An isoleucine on an exposed strand of the target, a GPW/gp25 family protein from Enterobacteriaceae, offers its backbone to the CDR3 loop of a nanobody. A helix lies beside that strand, and neighbouring strands face CDR2. Every structure and outcome here is computed, with changes in binding judged by how a prediction rates each interface, and nothing is measured.

Target sequence: MNGTNIRTGRRLAGVSHLRQSVEDILTTPVGTRVLRRDYGSQLPALVDNPQDEQTRMNILRETAGALARHEPRLLLIKVTVRYDGPGAFTLILEGKEKRTGQSLIQEVTVYGRNRQY

Starting nanobody: QVQLVESGGGPVEAGGSLRLSCAASGRTSSIYAMAWFRQAPGKEREFLSVLLWRSGHTSIADSVKGRFTMSRDPAKITVYLQMNGLKPEDTAVYYCAADVRRGLIPFEPTDAYDDWGQGTQVTVSS

Backbone model:
């Protein structure tokens, strides 16, 4: 053990902020932020679509677009969509933090817009 | 806390195969991800593979991609590392690790993981 745990804790806090931002962007329906009307994604609206390959492609496209618009720290490399049942889908995001080059992975579950109320 | 026990190591000839197992017990419902690392004598621990527990999704380090694969048995709360085409350079202590934190985490650094097994020795002879 050594006295560098403060540095490790700051790094984990910075990654936690990035994780929260990614989750917020993908799960926040566009138009729900008064000061940031373009903030969020169309993903909650896609939850009620049929769970088929066309919707999967729309989910992939919107995921990449929303993160490119709102989270500049992330280089997104791969998105996987999982359908685990009705009413939600799960995204597995692989990418890198642009500043550090660190490889990142995150799961985000998206529910329909009306469930957030 | 999660307790991790690796098994399946041992001597193997170059070109051979081994399957390592890591059984988890304790607060296993809190596991977000499990990973394999290895440490050769005189070297730092090297990331090999991570598995996201809920989905079963895996990511494999480029250095072993195509030779190593990671999998799980959810009923036994166990992950596996299938190692094929083993080389003397693969000689190391192999460690299992678990992340109980949530979300997007750098998954290659050792400090991304909360709980560690004691390791199992793999020795590849030429």
């Amino acid at each position: 053990m050594n006295g560098t745990n403060i540095r490790t804790g700051r790094r984990l806090a910075g990654v936690s902020h990035l994780r929260q931002s990614v989750e917020d962007i993908l799960t926040t329906p566009v138009g729900t932020r008064v000061l940031r009307r373009d903030y969020g994604s169309q993903l909650p609206a896609l939850v009620d679509n049929p769970q088929d390959e066309q919707t999967r492609m729309n989910i992939l496209r919107e995921t990449a677009g929303a993160l490119a618009r709102h989270e500049p720290r992330l280089l997104l490399i791969k998105v996987t969509v999982r359908y685990d049942g009705p009413g939600a889908f799960t995204l597995i995001l692989e990418g890198k933090e642009k500043r550090t080059g660190q490889s990142l992975i995150q799961e985000v579950t998206v529910y329909g817009r009306n469930r957030q109320y | 806390q999660v307790q991790l026990v690796e098994s399946g190591g041992g001597p193997v000839e170059a070109g051979g195969s081994l399957r390592l197992s890591c059984a988890a017990s304790g607060r296993t419902s809190s596991i977000y991800a499990m990973a394999w690392f290895r440490q050769a004598p005189g070297k730092e621990r090297e990331f090999l593979s991570v598995l996201l527990w809920r989905s079963g999704h895996t990511s494999i380090a480029d250095s072993v991609k195509g030779r190593f694969t990671m999998s799980r048995d959810p009923a036994k709360i166990t992950v596996y590392l299938q190692m094929n085409g083993l080389k003397p350079e693969d000689t190391a202590v192999y460690y299992c690790a678990a992340d109980v934190r949530r979300g997007l985490i750098p998954f290659e650094p050792t400090d991304a993981y909360d709980d560690w097994g004691q390791g199992t020795q793999v020795t590849v002879s030429s």

Numbering is sequential along each chain, not by an antibody scheme. Mutations are always in the binder, and each candidate is compared with the working design, the best so far.

Problem: In CDR3, binder L104 grazes target I105 and Q106, while binder I105 pairs its backbone with target I105. What follows from L to I at position 104 and I to D at position 105?

Solution: Predicted binding is much weaker, and no reliable pose emerges. A charge beside the target's hydrophobic V15 and L18 may be costly, but the two mutations cannot be separated.

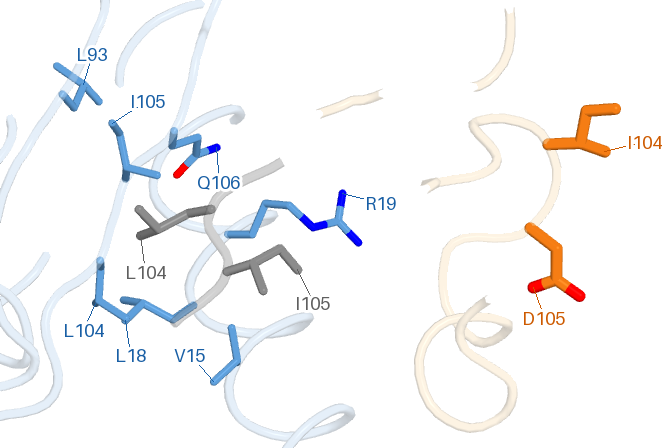
L to I at 104 and I to D at 105, overlaid on the earlier pose near target V15, L18 and I105, with old side chains gray, new ones orange and target residues blue. Throughout, dashed lines are the polar contacts of just the one model drawn; the text counts only contacts that most of the models share.

Problem: Binder G103 in CDR3 brushes target R19. How does G to L at position 103 fare?

Solution: It weakens predicted binding and leaves the pose uncertain. The loop may need glycine's flexibility or small size.

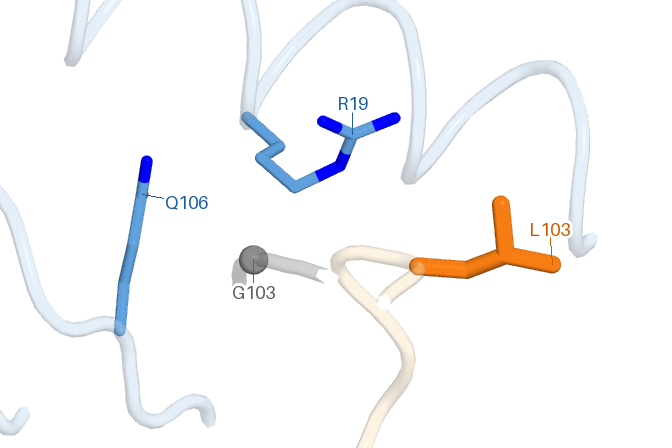
G to L at 103, overlaid on the earlier pose near target R19 and Q106.

Problem: Binder P106 in CDR3 rests against target V15, Q102 and L104. What does P to Y at position 106 do?

Solution: Predicted binding is stronger, and the mutation is kept. Tyrosine retains those contacts and reaches target E97, probably helping through both ring packing and a hydrogen bond.

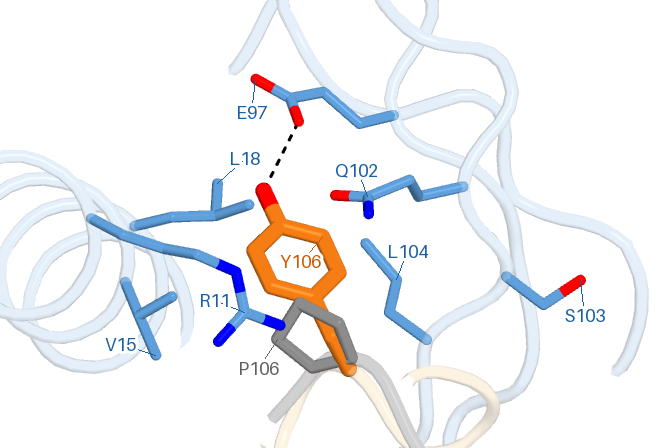
P to Y at 106, with target V15, E97, Q102 and L104.

Problem: Binder Y32 in CDR1 and S55 in CDR2 both hydrogen-bond to target E107, and S55 also touches target R82. What about Y to F at position 32 with S to N at position 55?

Solution: The pair gives weaker predicted binding. F32 has no lasting contact, while N55 keeps serine's contacts and adds a backbone bond to target R82. Neither mutation can be blamed alone.

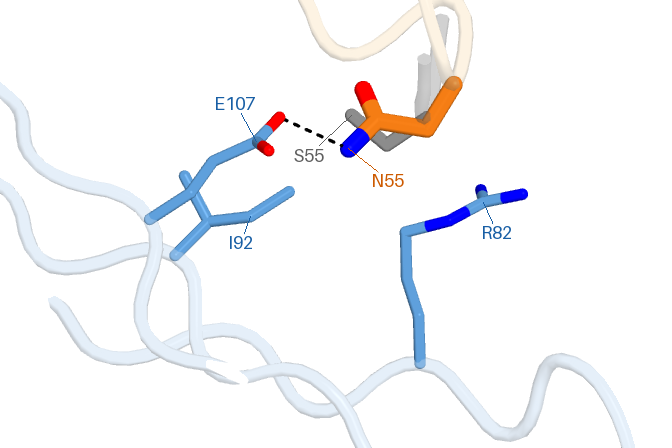
S to N at 55, with target R82, I92 and E107.

Problem: Binder I105 now packs against target V15, L18, R19 and L104, and binder Y106 bonds to target E97. What comes of I to S at position 105 with Y to F at position 106?

Solution: Binding is predicted to be weaker. Serine keeps the backbone pairing but loses the packing, and phenylalanine packs without the hydrogen bond. Either loss could matter.

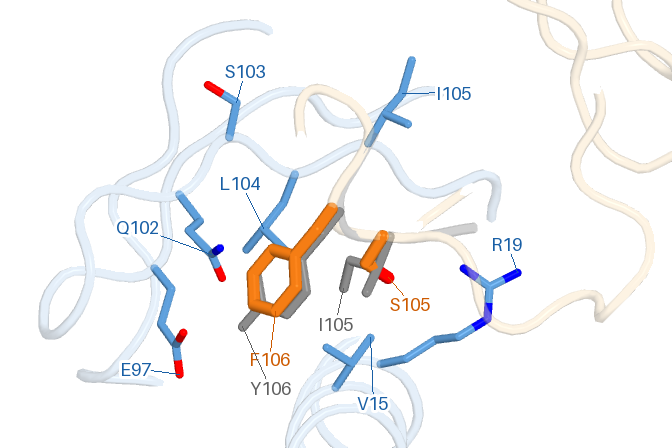
I to S at 105 and Y to F at 106, with target V15, R19 and E97.

Problem: Binder I105 faces the helix, and F107 lies along target S103, L104 and I105. How do I to Y at position 105 and F to Y at position 107 compare?

Solution: They strengthen predicted binding, and both carry forward. Y105 adds target Q106 to isoleucine's contacts, while Y107 touches the same residues as before. Fuller packing at 105 is a plausible, though unisolated, cause.

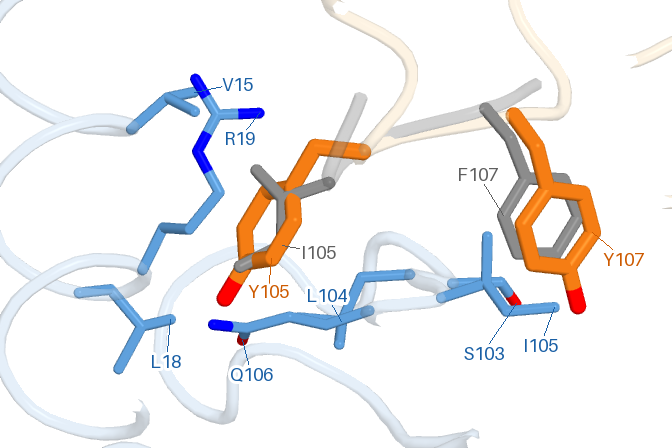
I to Y at 105 and F to Y at 107, with target L18, R19, S103 and Q106.

Problem: Binder Y105 spans helix and strand, and E108 in CDR3 touches target S103. What happens with Y to F at position 105 and E to Q at position 108?

Solution: Stronger predicted binding makes this the working design. F105 keeps most of tyrosine's contacts, and Q108 still touches target S103. Shedding a hydroxyl or a charge may help, but the contacts do not explain the gain.

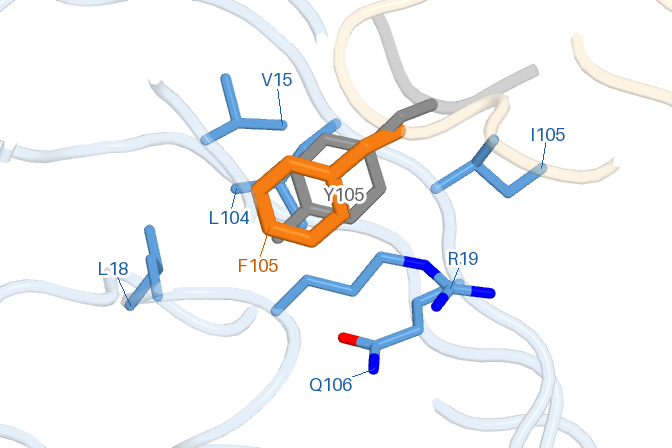
Y to F at 105, with target L18, R19, L104 and Q106.

Problem: Binder Y32 hydrogen-bonds to target E107. What is the effect of Y to K at position 32?

Solution: Predicted binding is essentially unchanged, and tyrosine stays. Lysine finds no steady partner, suggesting that the bond contributes little.

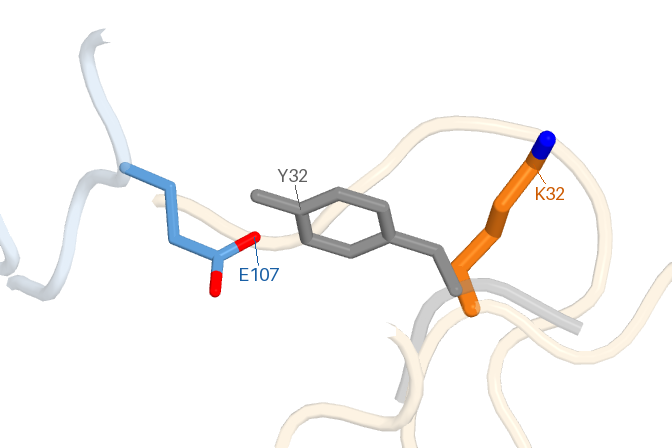
Y to K at 32, with target E107.

Problem: Binder S55 touches target R82 and bonds to target E107. Where does S to L at position 55 lead?

Solution: Predicted binding grows stronger, so leucine is adopted. It gives up the E107 bond, packs against target R82 and T90, and bonds to R82 through its backbone. Binder R54 gains a salt bridge to target D84 and a hydrogen bond to target T90, and binder H57 reaches target T80. Leucine seems to seat all of CDR2 better.

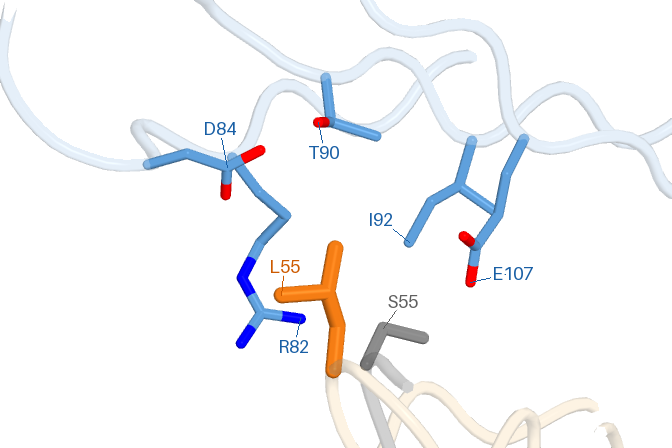
S to L at 55, with target R82, D84, T90 and E107.

Problem: Binder L104 packs against target I105. What does L to V at position 104 change?

Solution: Predicted binding holds about level, and leucine remains. Valine only skims target R19 and I105, so close packing here appears dispensable.

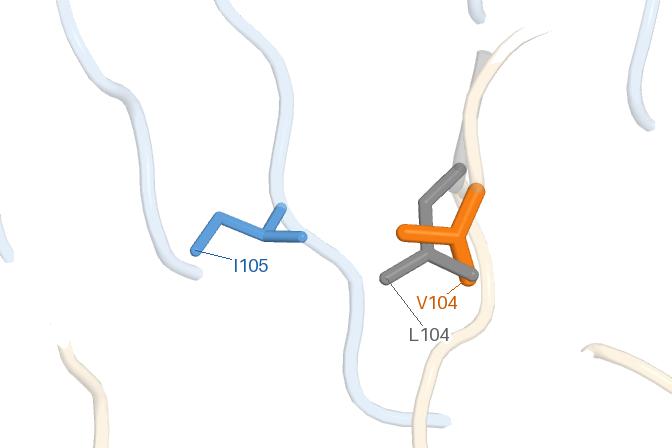
L to V at 104, with target I105.

Problem: In CDR3, binder R102 grazes target R19, and Y107 lies along target S103 to I105. What results from R to D at position 102 with Y to W at position 107?

Solution: Far weaker binding is predicted. W107 keeps the strand contacts, and D102 only brushes target R7 and R19. However, binder R101 comes near the like-charged target R7, and binder Y106 loses its packing on target E97. The loop may have shifted, through either mutation.

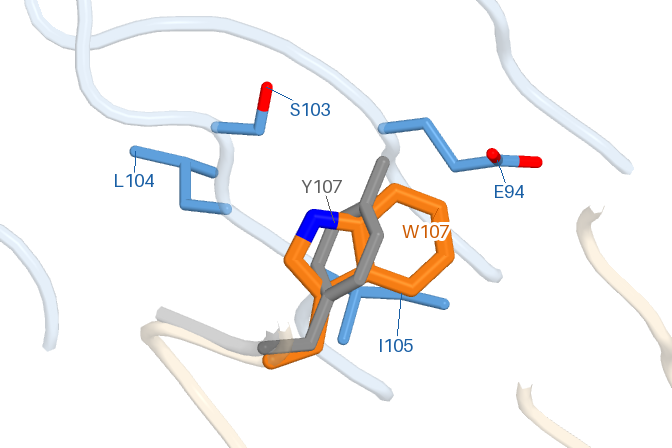
Y to W at 107, with target E94, S103, L104 and I105.

Problem: Binder F105 packs against target V15, L18, R19, L104 and Q106. How does F to E at position 105 turn out?

Solution: Predicted binding becomes much weaker. Glutamate keeps the backbone pairing and forms a salt bridge with target R19, but loses the other packing. A charge pair apparently cannot replace covering this largely hydrophobic patch.

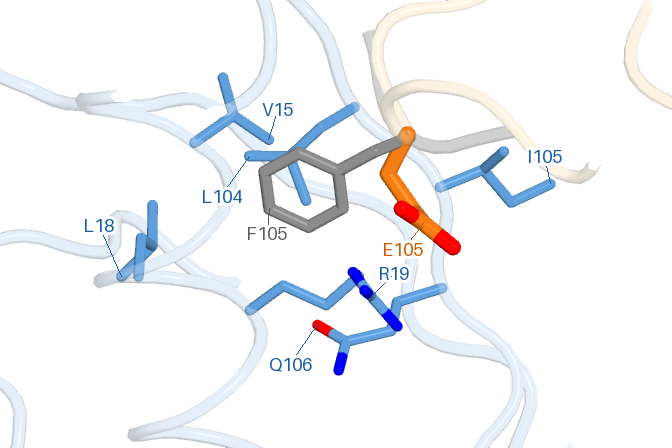
F to E at 105, with target V15, L18, R19 and L104.

Problem: Binder R54 forms salt bridges with target D84 and E107 and bonds to target T90. What about R to N at position 54?

Solution: The prediction is weaker binding. Asparagine makes no stable contact, probably because it lacks the reach and charge to span the two acids.

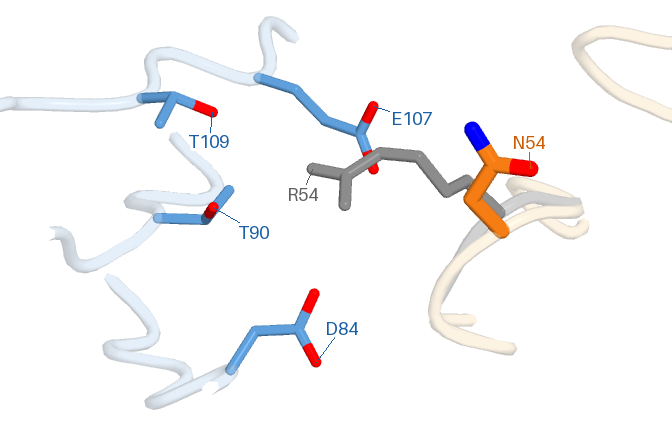
R to N at 54, with target D84, T90 and E107.

Problem: Binder L104 still leans on target I105. What follows from L to Y at position 104?

Solution: This candidate is weaker in predicted binding. Tyrosine leaves target I105 and only grazes target G14 and R19. Since valine is tolerated, the ring's bulk is a likelier cause than the lost contact.

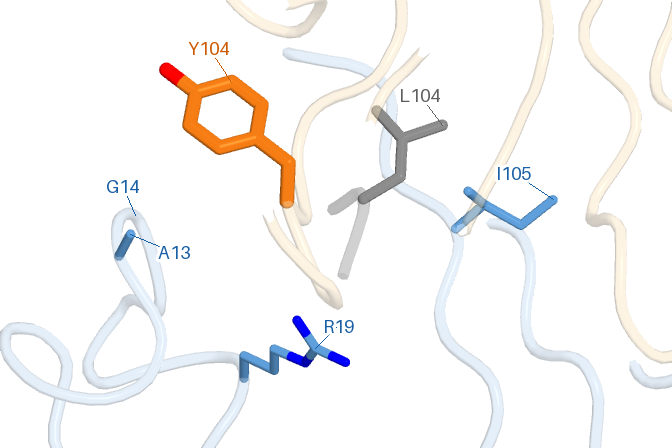
L to Y at 104, with target G14, R19 and I105.

Problem: Binder S59 in CDR2 hydrogen-bonds to target E94, and Y106 to target E97. What do S to A at position 59 and Y to R at position 106 bring?

Solution: Predicted binding is far weaker, and the nanobody takes a different pose, with A59 on target E53 and M57 and R106 on target Q54. Losing two anchors together may dislodge it, though their shares are unknown.

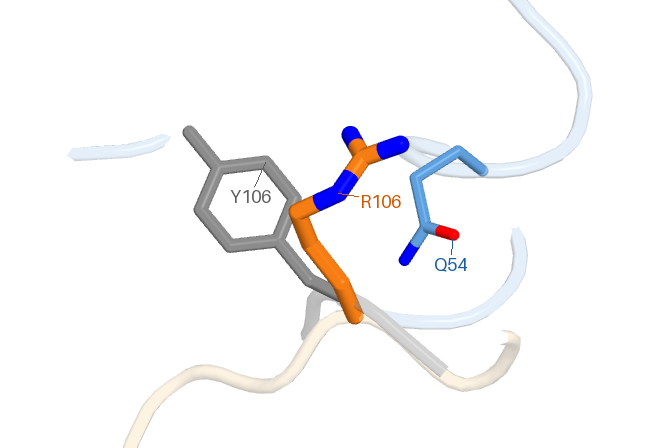
Y to R at 106 near target Q54, with the old binder overlaid on the new pose.

The best design carries L55, F105, Y106, Y107 and Q108. Its modelled interface is confident, and its predicted binding is much stronger than at the start.

Final nanobody: QVQLVESGGGPVEAGGSLRLSCAASGRTSSIYAMAWFRQAPGKEREFLSVLLWRLGHTSIADSVKGRFTMSRDPAKITVYLQMNGLKPEDTAVYYCAADVRRGLFYYQPTDAYDDWGQGTQVTVSS

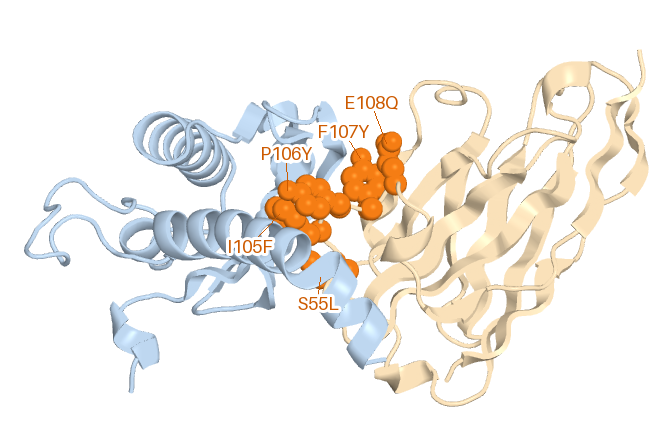
The final complex, with the target pale blue, the binder pale orange and mutated side chains as orange spheres.

The predictions favor a CDR3 that pairs its backbone with target I105 and presents aromatic side chains: phenylalanine at 105 over target L18, R19 and L104, and tyrosine at 106 reaching target E97. Binder Y107 and Q108 lie along the strand, though neither is tested alone. In CDR2, they favor arginine at 54 between target D84 and E107 and leucine at 55 against target R82 and T90, with binder H57 and S59 bonding to target E94. They disfavor an acid at binder position 105, leucine in place of glycine at 103, a large ring at 104 and a short, neutral side chain at 54.